Fitting an antibody to a patch of HslU

An arginine sits in a loop near one end of the target sequence, right beside a tryptophan, putting a positive charge next to a large aromatic surface. The target is listed as HslU, the ATP-binding subunit of the Hsl protease, from Pseudomonas, though this sequence may be just one domain. The binder is an antibody Fv, a pair of heavy-chain and light-chain variable domains.

Target sequence: MSKIASPVSQARDSYELVGRRIQRLIAAPGVQKVQVVTVARNDDESPEAWQQVLQEIEDTSGVRMERLESGAVRIGWREYCEA

Starting design: VH: DVQLQESGPSLVKPSQTLSLTCSVTGDLIDSQFWSWIRKFPGNRLEYMGYVFFKIFEYYNPSLKSRISITRDTSKNQYYLDLNSVTTEDTATYYCANINRGYWGQGTLVTVSA VL: DIVLTQSPATLSVTPGNSVSLSCRASQSIDDFLHWYQQKSHESPRLLIKFASELQSGIPSRFSGSGSGTDFTLSINSVETEDFGMYFCQQAYSSTHTFGGGTKLEIK

Co-folded model of the target and the binder:
């Protein structure tokens, strides 16, 4: 019997999926060296989860976020923002 | 100048939770990787995990659900909680910003009955 | 986990001579390797980052080389203040790992 998650549980799972993927990208050692990364939503990711994760990152002090015409987002911090 | 200082108990009993505080001065903790590392007797170093940004944390899988790293930006502090400790958790604990080369002085925590 | 093997375990040297310390990784880690010095009762001190980049404030007699799996820390004309432990650390994976260390001691 398959488990059907509640709407709140599905939203939380979608949020955590997007968050973990972005965390992996930001934590890459090359990205940490330059302190800027460009990310885009995967087709299988919830647009609502995507926006929620981006909003929470943008609320972090010292972060600059630029939304590009392609739909991708450039996230910069520390040295990138202070340059 | 960036300075990191560990604080907390030096003796913890088995099965208890080890709780440490890292106080940071000279930089804000909100937008960099802030880590805990421990050094066992015999000079073996183990990376425990980090906090980054407002919402990200990472834990070494070897510590599984025993570890929690949290932060309080209003105090510019971050914290280590390690649950259900055993004598094998006896080590010197460091807080660090590894990417910038900033380390605290380290605090020895002994787990003993 | 990525295993880092440092050799030799102990290296005895007369001040003024030059030495090389080895760190080998169990898989390629590109250039994501850092070198630390730790003296007794002190915290680790970052010397070299990304295999070859000298950290600000570190004397130029320290240098690093290598990529992939084989890395070397070189100290040209060792000074008495250089004695202590040296560790390599990989930052290729999120679970960073450290080598077992090389003790540099006076001959």
């Amino acid at each position: 019997m398959s488990k059907i998650a509640s709407p709140v549980s599905q939203a939380r799972d979608s949020y955590e999926l997007v968050g973990r993927r972005i965390q992996r990208l930001i934590a890459a050692p090359g990205v940490q060296k330059v302190q800027v990364v460009t990310v885009a939503r995967n087709d299988d990711e919830s647009p609502e989860a995507w926006q929620q994760v981006l909003q929470e990152i943008e609320d972090t002090s010292g972060v600059r976020m630029e939304r590009l015409e392609s739909g991708a987002v450039r996230i910069g911090w520390r040295e990138y923002c202070e340059a | 100048d960036v300075q990191l200082q560990e604080s907390g108990p030096s003796l913890v009993k088995p099965s208890q939770t080890l709780s440490l505080t890292c106080s940071v001065t000279g930089d804000l903790i909100d937008s960099q990787f802030w880590s805990w590392i421990r050094k066992f007797p015999g000079n073996r170093l183990e990376y425990m995990g980090y906090v980054f940004f407002k919402i990200f944390e990472y834990y070494n899988p070897s510590l599984k659900s025993r570890i929690s790293i949290t932060r309080d930006t209003s105090k510019n502090q971050y914290y280590l909680d390690l649950n259900s400790v055993t004598t094998e958790d006896t080590a010197t604990y460091y807080c660090a910003n590894i990417n910038r080369g900033y380390w605290g002085q380290g605090t020895l925590v002994t787990v003993s009955a | 986990d990525i295993v880092l093997t440092q050799s030799p375990a102990t290296l005895s040297v007369t001040p003024g001579n030059s030495v090389s310390l080895s760190c080998r990784a169990s898989q390629s880690i590109d250039d994501f390797l850092h070198w630390y010095q730790q003296k007794s009762h002190e915290s680790p001190r970052l010397l070299i980052k990304f295999a070859s980049e000298l950290q600000s404030g570190i004397p130029s007699r320290f240098s690093g080389s290598g990529s992939g799996t084989d890395f070397t820390l070189s100290i040209n004309s060792v000074e008495t203040e250089d004695f202590g432990m040296y560790f390599c650390q990989q930052a290729y994976s999120s679970t960073h790992t450290f080598g077992g260390g090389t003790k540099l001691e006076i001959k």

All structures and outcomes here are computed predictions, not laboratory measurements. Residues are numbered sequentially along each chain, not by an antibody scheme.

The arginine is target R78, and it faces the first heavy-chain binding loop, CDR-H1. CDR-H2 covers target W77 and nearby helical residues, including Q23, I26 and I57, while the light chain meets target P29 and K33. Each variant is compared with its parent, the best design so far.

We begin with heavy-chain Y50Q + I55A, both in CDR-H2. In the parent, the tyrosine hydrogen-bonds to target Q23 and the isoleucine rests against target E56. Predicted binding after these changes is much weaker, and the parent stays. The variant cannot be placed reliably on the target. Glutamine can form hydrogen bonds too, but it may lack the tyrosine's reach, and alanine offers less surface than isoleucine.

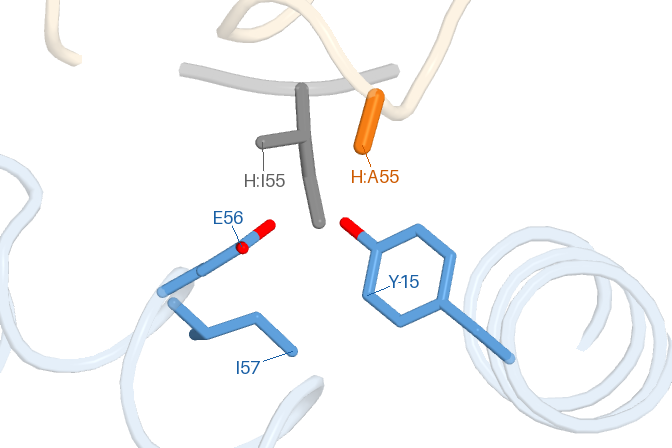
Heavy-chain I55A laid onto the parent's pose, with the old side chain gray, the new one orange, and target Y15, E56 and I57 blue. Dashes in these pictures mark polar contacts in a single prediction; the text follows the consensus of the predictions, so the two can differ.

Heavy-chain F33I + F52A replaces a CDR-H1 ring lying against target A27 and Q32 and a CDR-H2 ring lying against target I26 and W77. If these changes were made, binding would probably be compromised, so they are dropped. No dependable arrangement of the complex emerges. Removing both rings may cost too much contact surface, though neither change can be singled out.

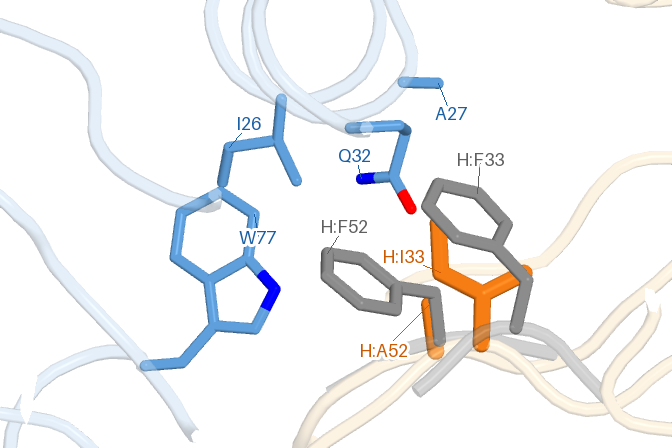
Heavy-chain F33I + F52A beside target I26, A27, Q32 and W77.

Heavy-chain F56L + E57H alters neighbours in CDR-H2. The phenylalanine contacts target G19, Q23 and I57, and the glutamate makes a backbone hydrogen bond to target Q23. The predicted outcome is a loss of binding, leaving the parent in place. The new contacts are uncertain. A backbone bond needs no particular side chain, so the missing ring is a plausible cause, but the lost charge could matter too.

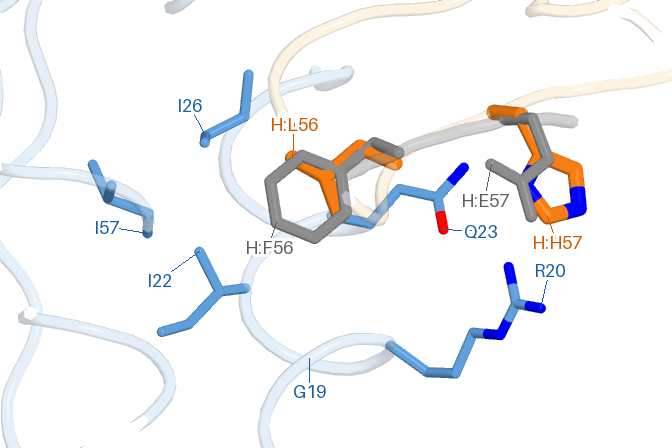
Heavy-chain F56L + E57H near target G19, Q23, I26 and I57.

Heavy-chain F56H + light-chain F32S changes that same ring over target G19, Q23 and I57, along with a CDR-L1 ring touching target P29. Modelled binding is far worse than the parent's, and the pair is discarded. There is no trustworthy structure to inspect, but both changes put a more polar group where a hydrophobic face meets a helix, which probably weakens the packing.

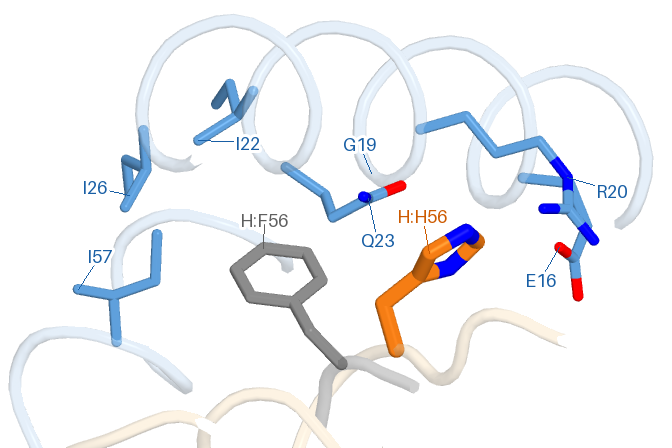
Heavy-chain F56H among target G19, I22, Q23, I26 and I57.

Heavy-chain F33L + I55P replaces the ring against target A27 and Q32 and the isoleucine against target E56. This pair is worth a look because it is predicted to impair binding severely. It is not kept, and its position on the target is unresolved. Proline restricts the backbone and may distort CDR-H2, although the leucine could share the blame.

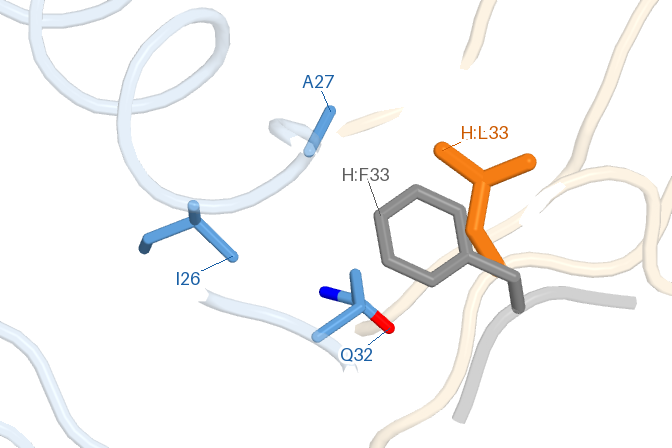
Heavy-chain F33L beside target I26, A27 and Q32.

In heavy-chain L28F + light-chain F50R, the original CDR-H1 leucine has no consistent target contact, while the CDR-L2 phenylalanine leans on target K33. Swapped into the parent, the changes sharply reduce predicted binding and are left behind. The complex has no reliable geometry, but an arginine next to the target's lysine would plausibly be repelled.

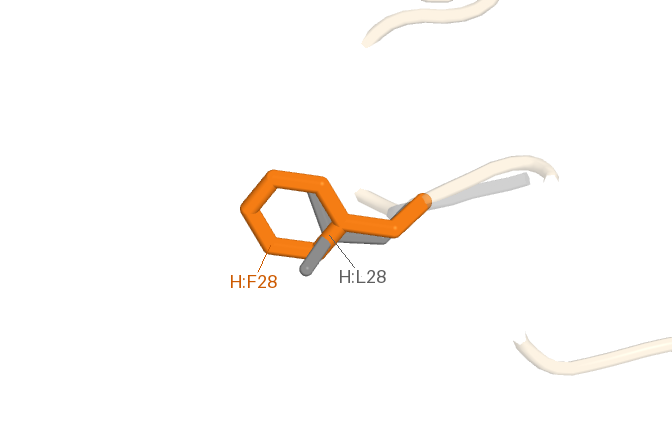
Heavy-chain L28F laid onto the parent's pose, with no target residue close enough to draw.

Heavy-chain S31V + Q32D changes two CDR-H1 residues that both touch target R78. Predicted binding is much stronger, and this variant becomes the parent. The valine contacts target G62 and W77 as well as R78. The aspartate stays against target R78, now forming a salt bridge, and hydrogen-bonds to target Q35. The pair seems to match the mixed character of this target loop, supplying nonpolar surface for the tryptophan and negative charge for the arginine.

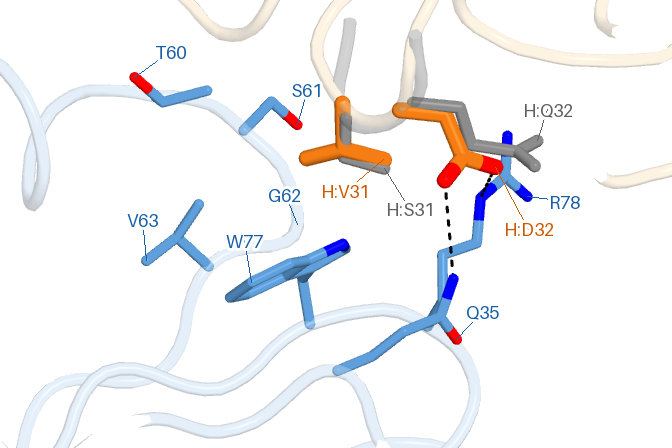
Heavy-chain S31V + Q32D with target Q35, G62, W77 and R78.

Heavy-chain V31A + D32Y revisits the valine against target G62, W77 and R78 and the aspartate bonded to target Q35 and R78. With these changes, binding would probably be badly compromised, so the parent stands. Alanine only grazes target T60, S61 and W77. Tyrosine touches and hydrogen-bonds to target R78, but the salt bridge and the bond to target Q35 are gone. New contacts from heavy-chain D30 and light-chain Y92 apparently cannot make up for the lost fit and charge.

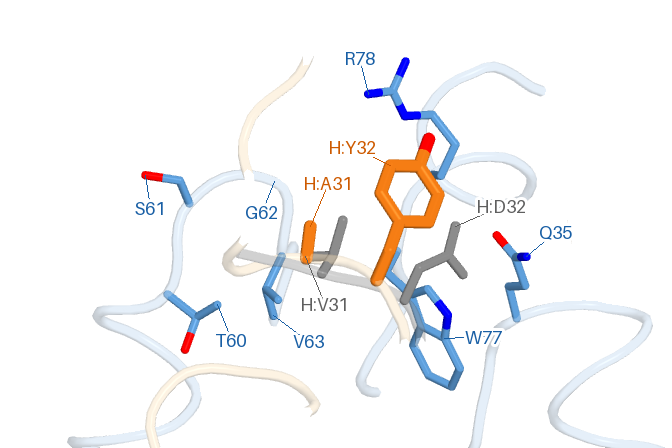
Heavy-chain V31A + D32Y with target Q35, T60, S61, W77 and R78.

Heavy-chain D30P + light-chain D31N removes two aspartates. The first touches target S61, and the second, in CDR-L1, forms a salt bridge with target K33 in the current parent. The computed outcome is a large loss, and neither change is retained. Each replacement merely brushes the old partner, and heavy-chain V31 loses contact with target R78. Although light-chain E53 gains a salt bridge to target K33, the missing charges or a proline-induced shift in CDR-H1 may outweigh it.

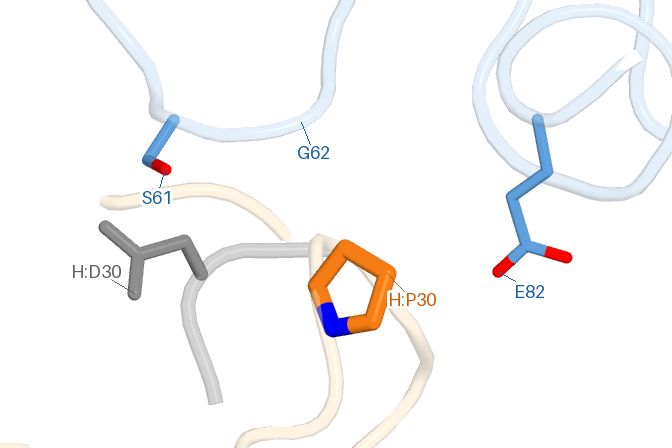
Heavy-chain D30P near target S61, G62 and E82, with the parent laid onto the variant's pose.

Heavy-chain F52Q + light-chain D31E replaces the ring against target I26 and W77 and the aspartate paired with target K33. Predicted binding is better than the parent's, and both changes carry forward. The glutamate keeps the salt bridge, while the glutamine only skims target I26, Q32 and W77. Elsewhere, light-chain E53 pairs with target K33, heavy-chain F56 reaches target I22, and heavy-chain D30 shifts from target S61 to T60. The changed residues' own contacts do not explain the gain, which may come from these adjustments around them.

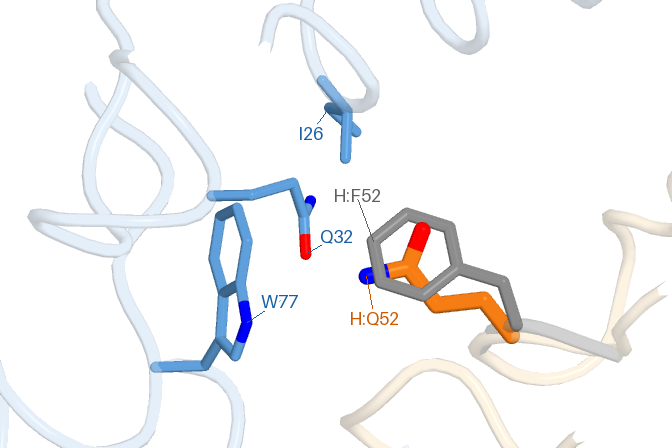
Heavy-chain F52Q beside target I26, Q32 and W77.

Heavy-chain F33M + N99K changes the ring on target A27 and Q32 and a CDR-H3 asparagine that hardly reaches target Q32 and Q35. The pair deserves a look because it improves predicted binding, making it the new parent. Methionine preserves the ring's contacts. Lysine lies along target K33 and Q35 and forms a salt bridge with target E79, and heavy-chain Q52 now hydrogen-bonds to target Q32. The added polar contacts probably help. Flexible methionine may also fit better than the branched isoleucine and leucine tried earlier, though each came with a different second change.

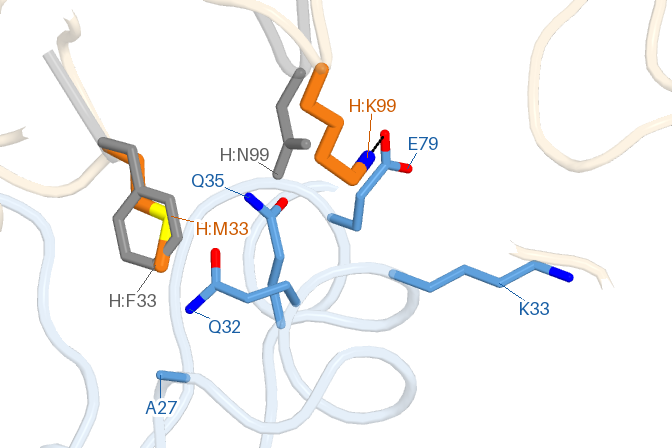
Heavy-chain F33M + N99K with target A27, Q32, K33, Q35 and E79.

Heavy-chain D32N + R100K alters the aspartate bonded to target Q35 and R78, plus a CDR-H3 arginine that pairs with target E82 but sits near the like charge of target R78. Binding afterwards is expected to be much weaker, and the parent stays. Asparagine keeps the hydrogen bond to target Q35 but loses R78, and the lysine pairs with target E79 instead of E82. Since asparagine is close to aspartate in shape, this suggests that the charge matters, though the lost bridge to target E82 may contribute.

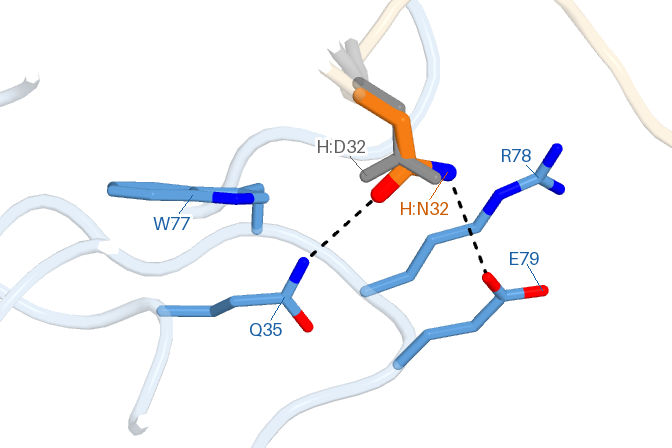
Heavy-chain D32N near target Q35, W77, R78 and E79.

Heavy-chain Y50I + F53W replaces the tyrosine bonded to target Q23 and a phenylalanine nestled among target I26, T60, V63 and W77. Making these changes would probably cost a great deal of binding, and they are dropped. Tryptophan reaches target I57 and I75 while giving up T60, and isoleucine finds no lasting contact. Heavy-chain V31, Q52 and K99 lose their interactions with target W77, Q32 and Q35, respectively. The bigger ring may displace its neighbours, or the tyrosine's hydrogen bond may be needed to steady them.

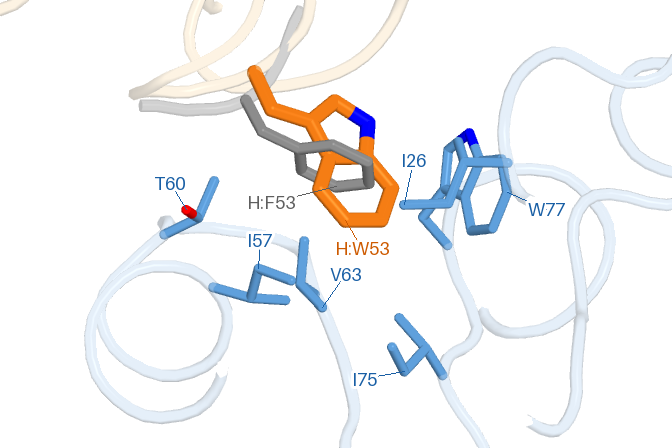
Heavy-chain F53W among target I26, I57, V63, I75 and W77.

Heavy-chain L28V + K54L changes a leucine that now grazes target R78 and a CDR-H2 lysine with a backbone hydrogen bond to target T60. Computed binding is far worse than that of the parent, which is retained. Valine gains a backbone hydrogen bond to target R78, and the new leucine contacts target E56 and I57 in place of T60. Meanwhile, heavy-chain Y50 and Q52 lose their hydrogen bonds, and heavy-chain I55 leaves target E56. The leucine may be drawing CDR-H2 out of position.

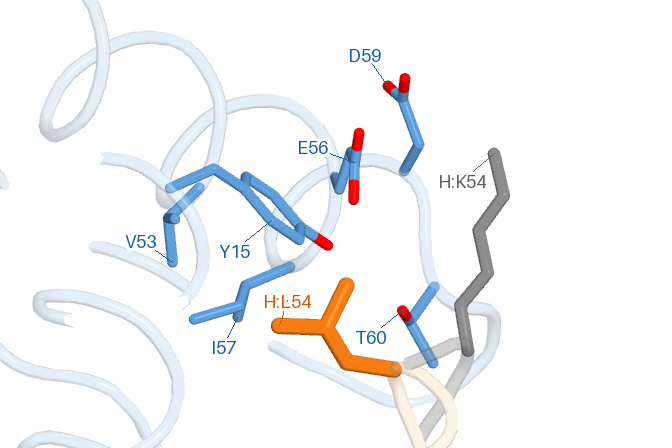
Heavy-chain K54L near target V53, E56, I57 and T60.

Heavy-chain F56W + E57T returns to the ring over target G19, Q23 and I57 and the glutamate with a backbone bond to target Q23. Swapped into the parent, the pair impairs predicted binding and is not adopted. Threonine keeps the backbone bond. Tryptophan adds contacts with target I22 and I26 and a hydrogen bond to the backbone of target G19, but heavy-chain Y50 loses its bond to target Q23. That loss, or the removed charge, may outweigh the extra packing.

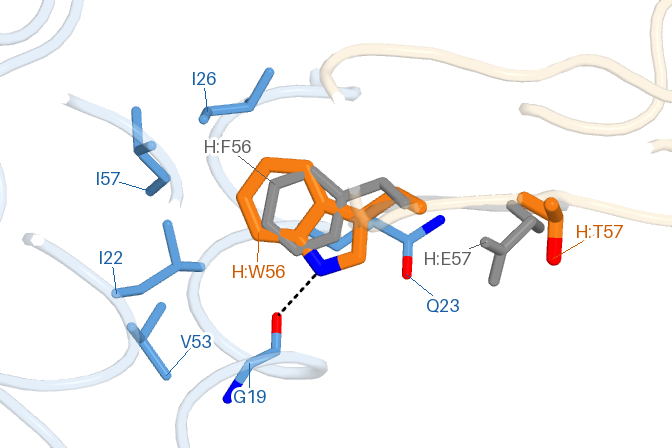
Heavy-chain F56W + E57T with target G19, I22, Q23, I26 and I57.

The best design overall carries heavy-chain S31V + Q32D + F33M + F52Q + N99K and light-chain D31E. It is predicted to bind far better than the starting design, and its interface is modelled with confidence.

Final design: VH: DVQLQESGPSLVKPSQTLSLTCSVTGDLIDVDMWSWIRKFPGNRLEYMGYVQFKIFEYYNPSLKSRISITRDTSKNQYYLDLNSVTTEDTATYYCANIKRGYWGQGTLVTVSA VL: DIVLTQSPATLSVTPGNSVSLSCRASQSIDEFLHWYQQKSHESPRLLIKFASELQSGIPSRFSGSGSGTDFTLSINSVETEDFGMYFCQQAYSSTHTFGGGTKLEIK

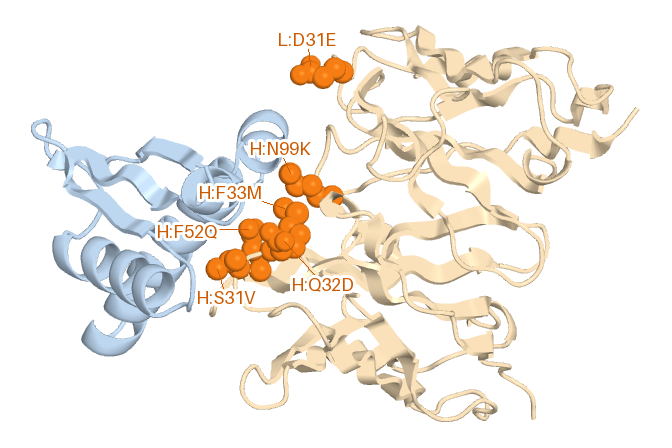
The whole final complex, with the target pale blue, the binder pale orange, and side chains that differ from the start as orange spheres.

Because every change comes in a pair, preferences at single positions remain inferences. The predictions favor a small hydrophobic side chain and an acid, heavy-chain V31 and D32, against target W77 and R78. They favor complementary charges nearby too: heavy-chain K99 and R100 for target E79 and E82, and light-chain E31 and E53 for target K33.

Over the target's helices, the favored design keeps phenylalanines at heavy-chain 53 and 56 and light-chain 32 and 50, while methionine and glutamine serve at heavy-chain 33 and 52. It also preserves the hydrogen bonds from heavy-chain Y50 to target Q23 and from heavy-chain K54 to target T60. The predictions argue against prolines at heavy-chain 30 and 55, neutralizing the acids that face target R78 and K33, arginine at light-chain 50, and CDR-H2 substitutions that add hydrophobic contact at the expense of existing hydrogen bonds.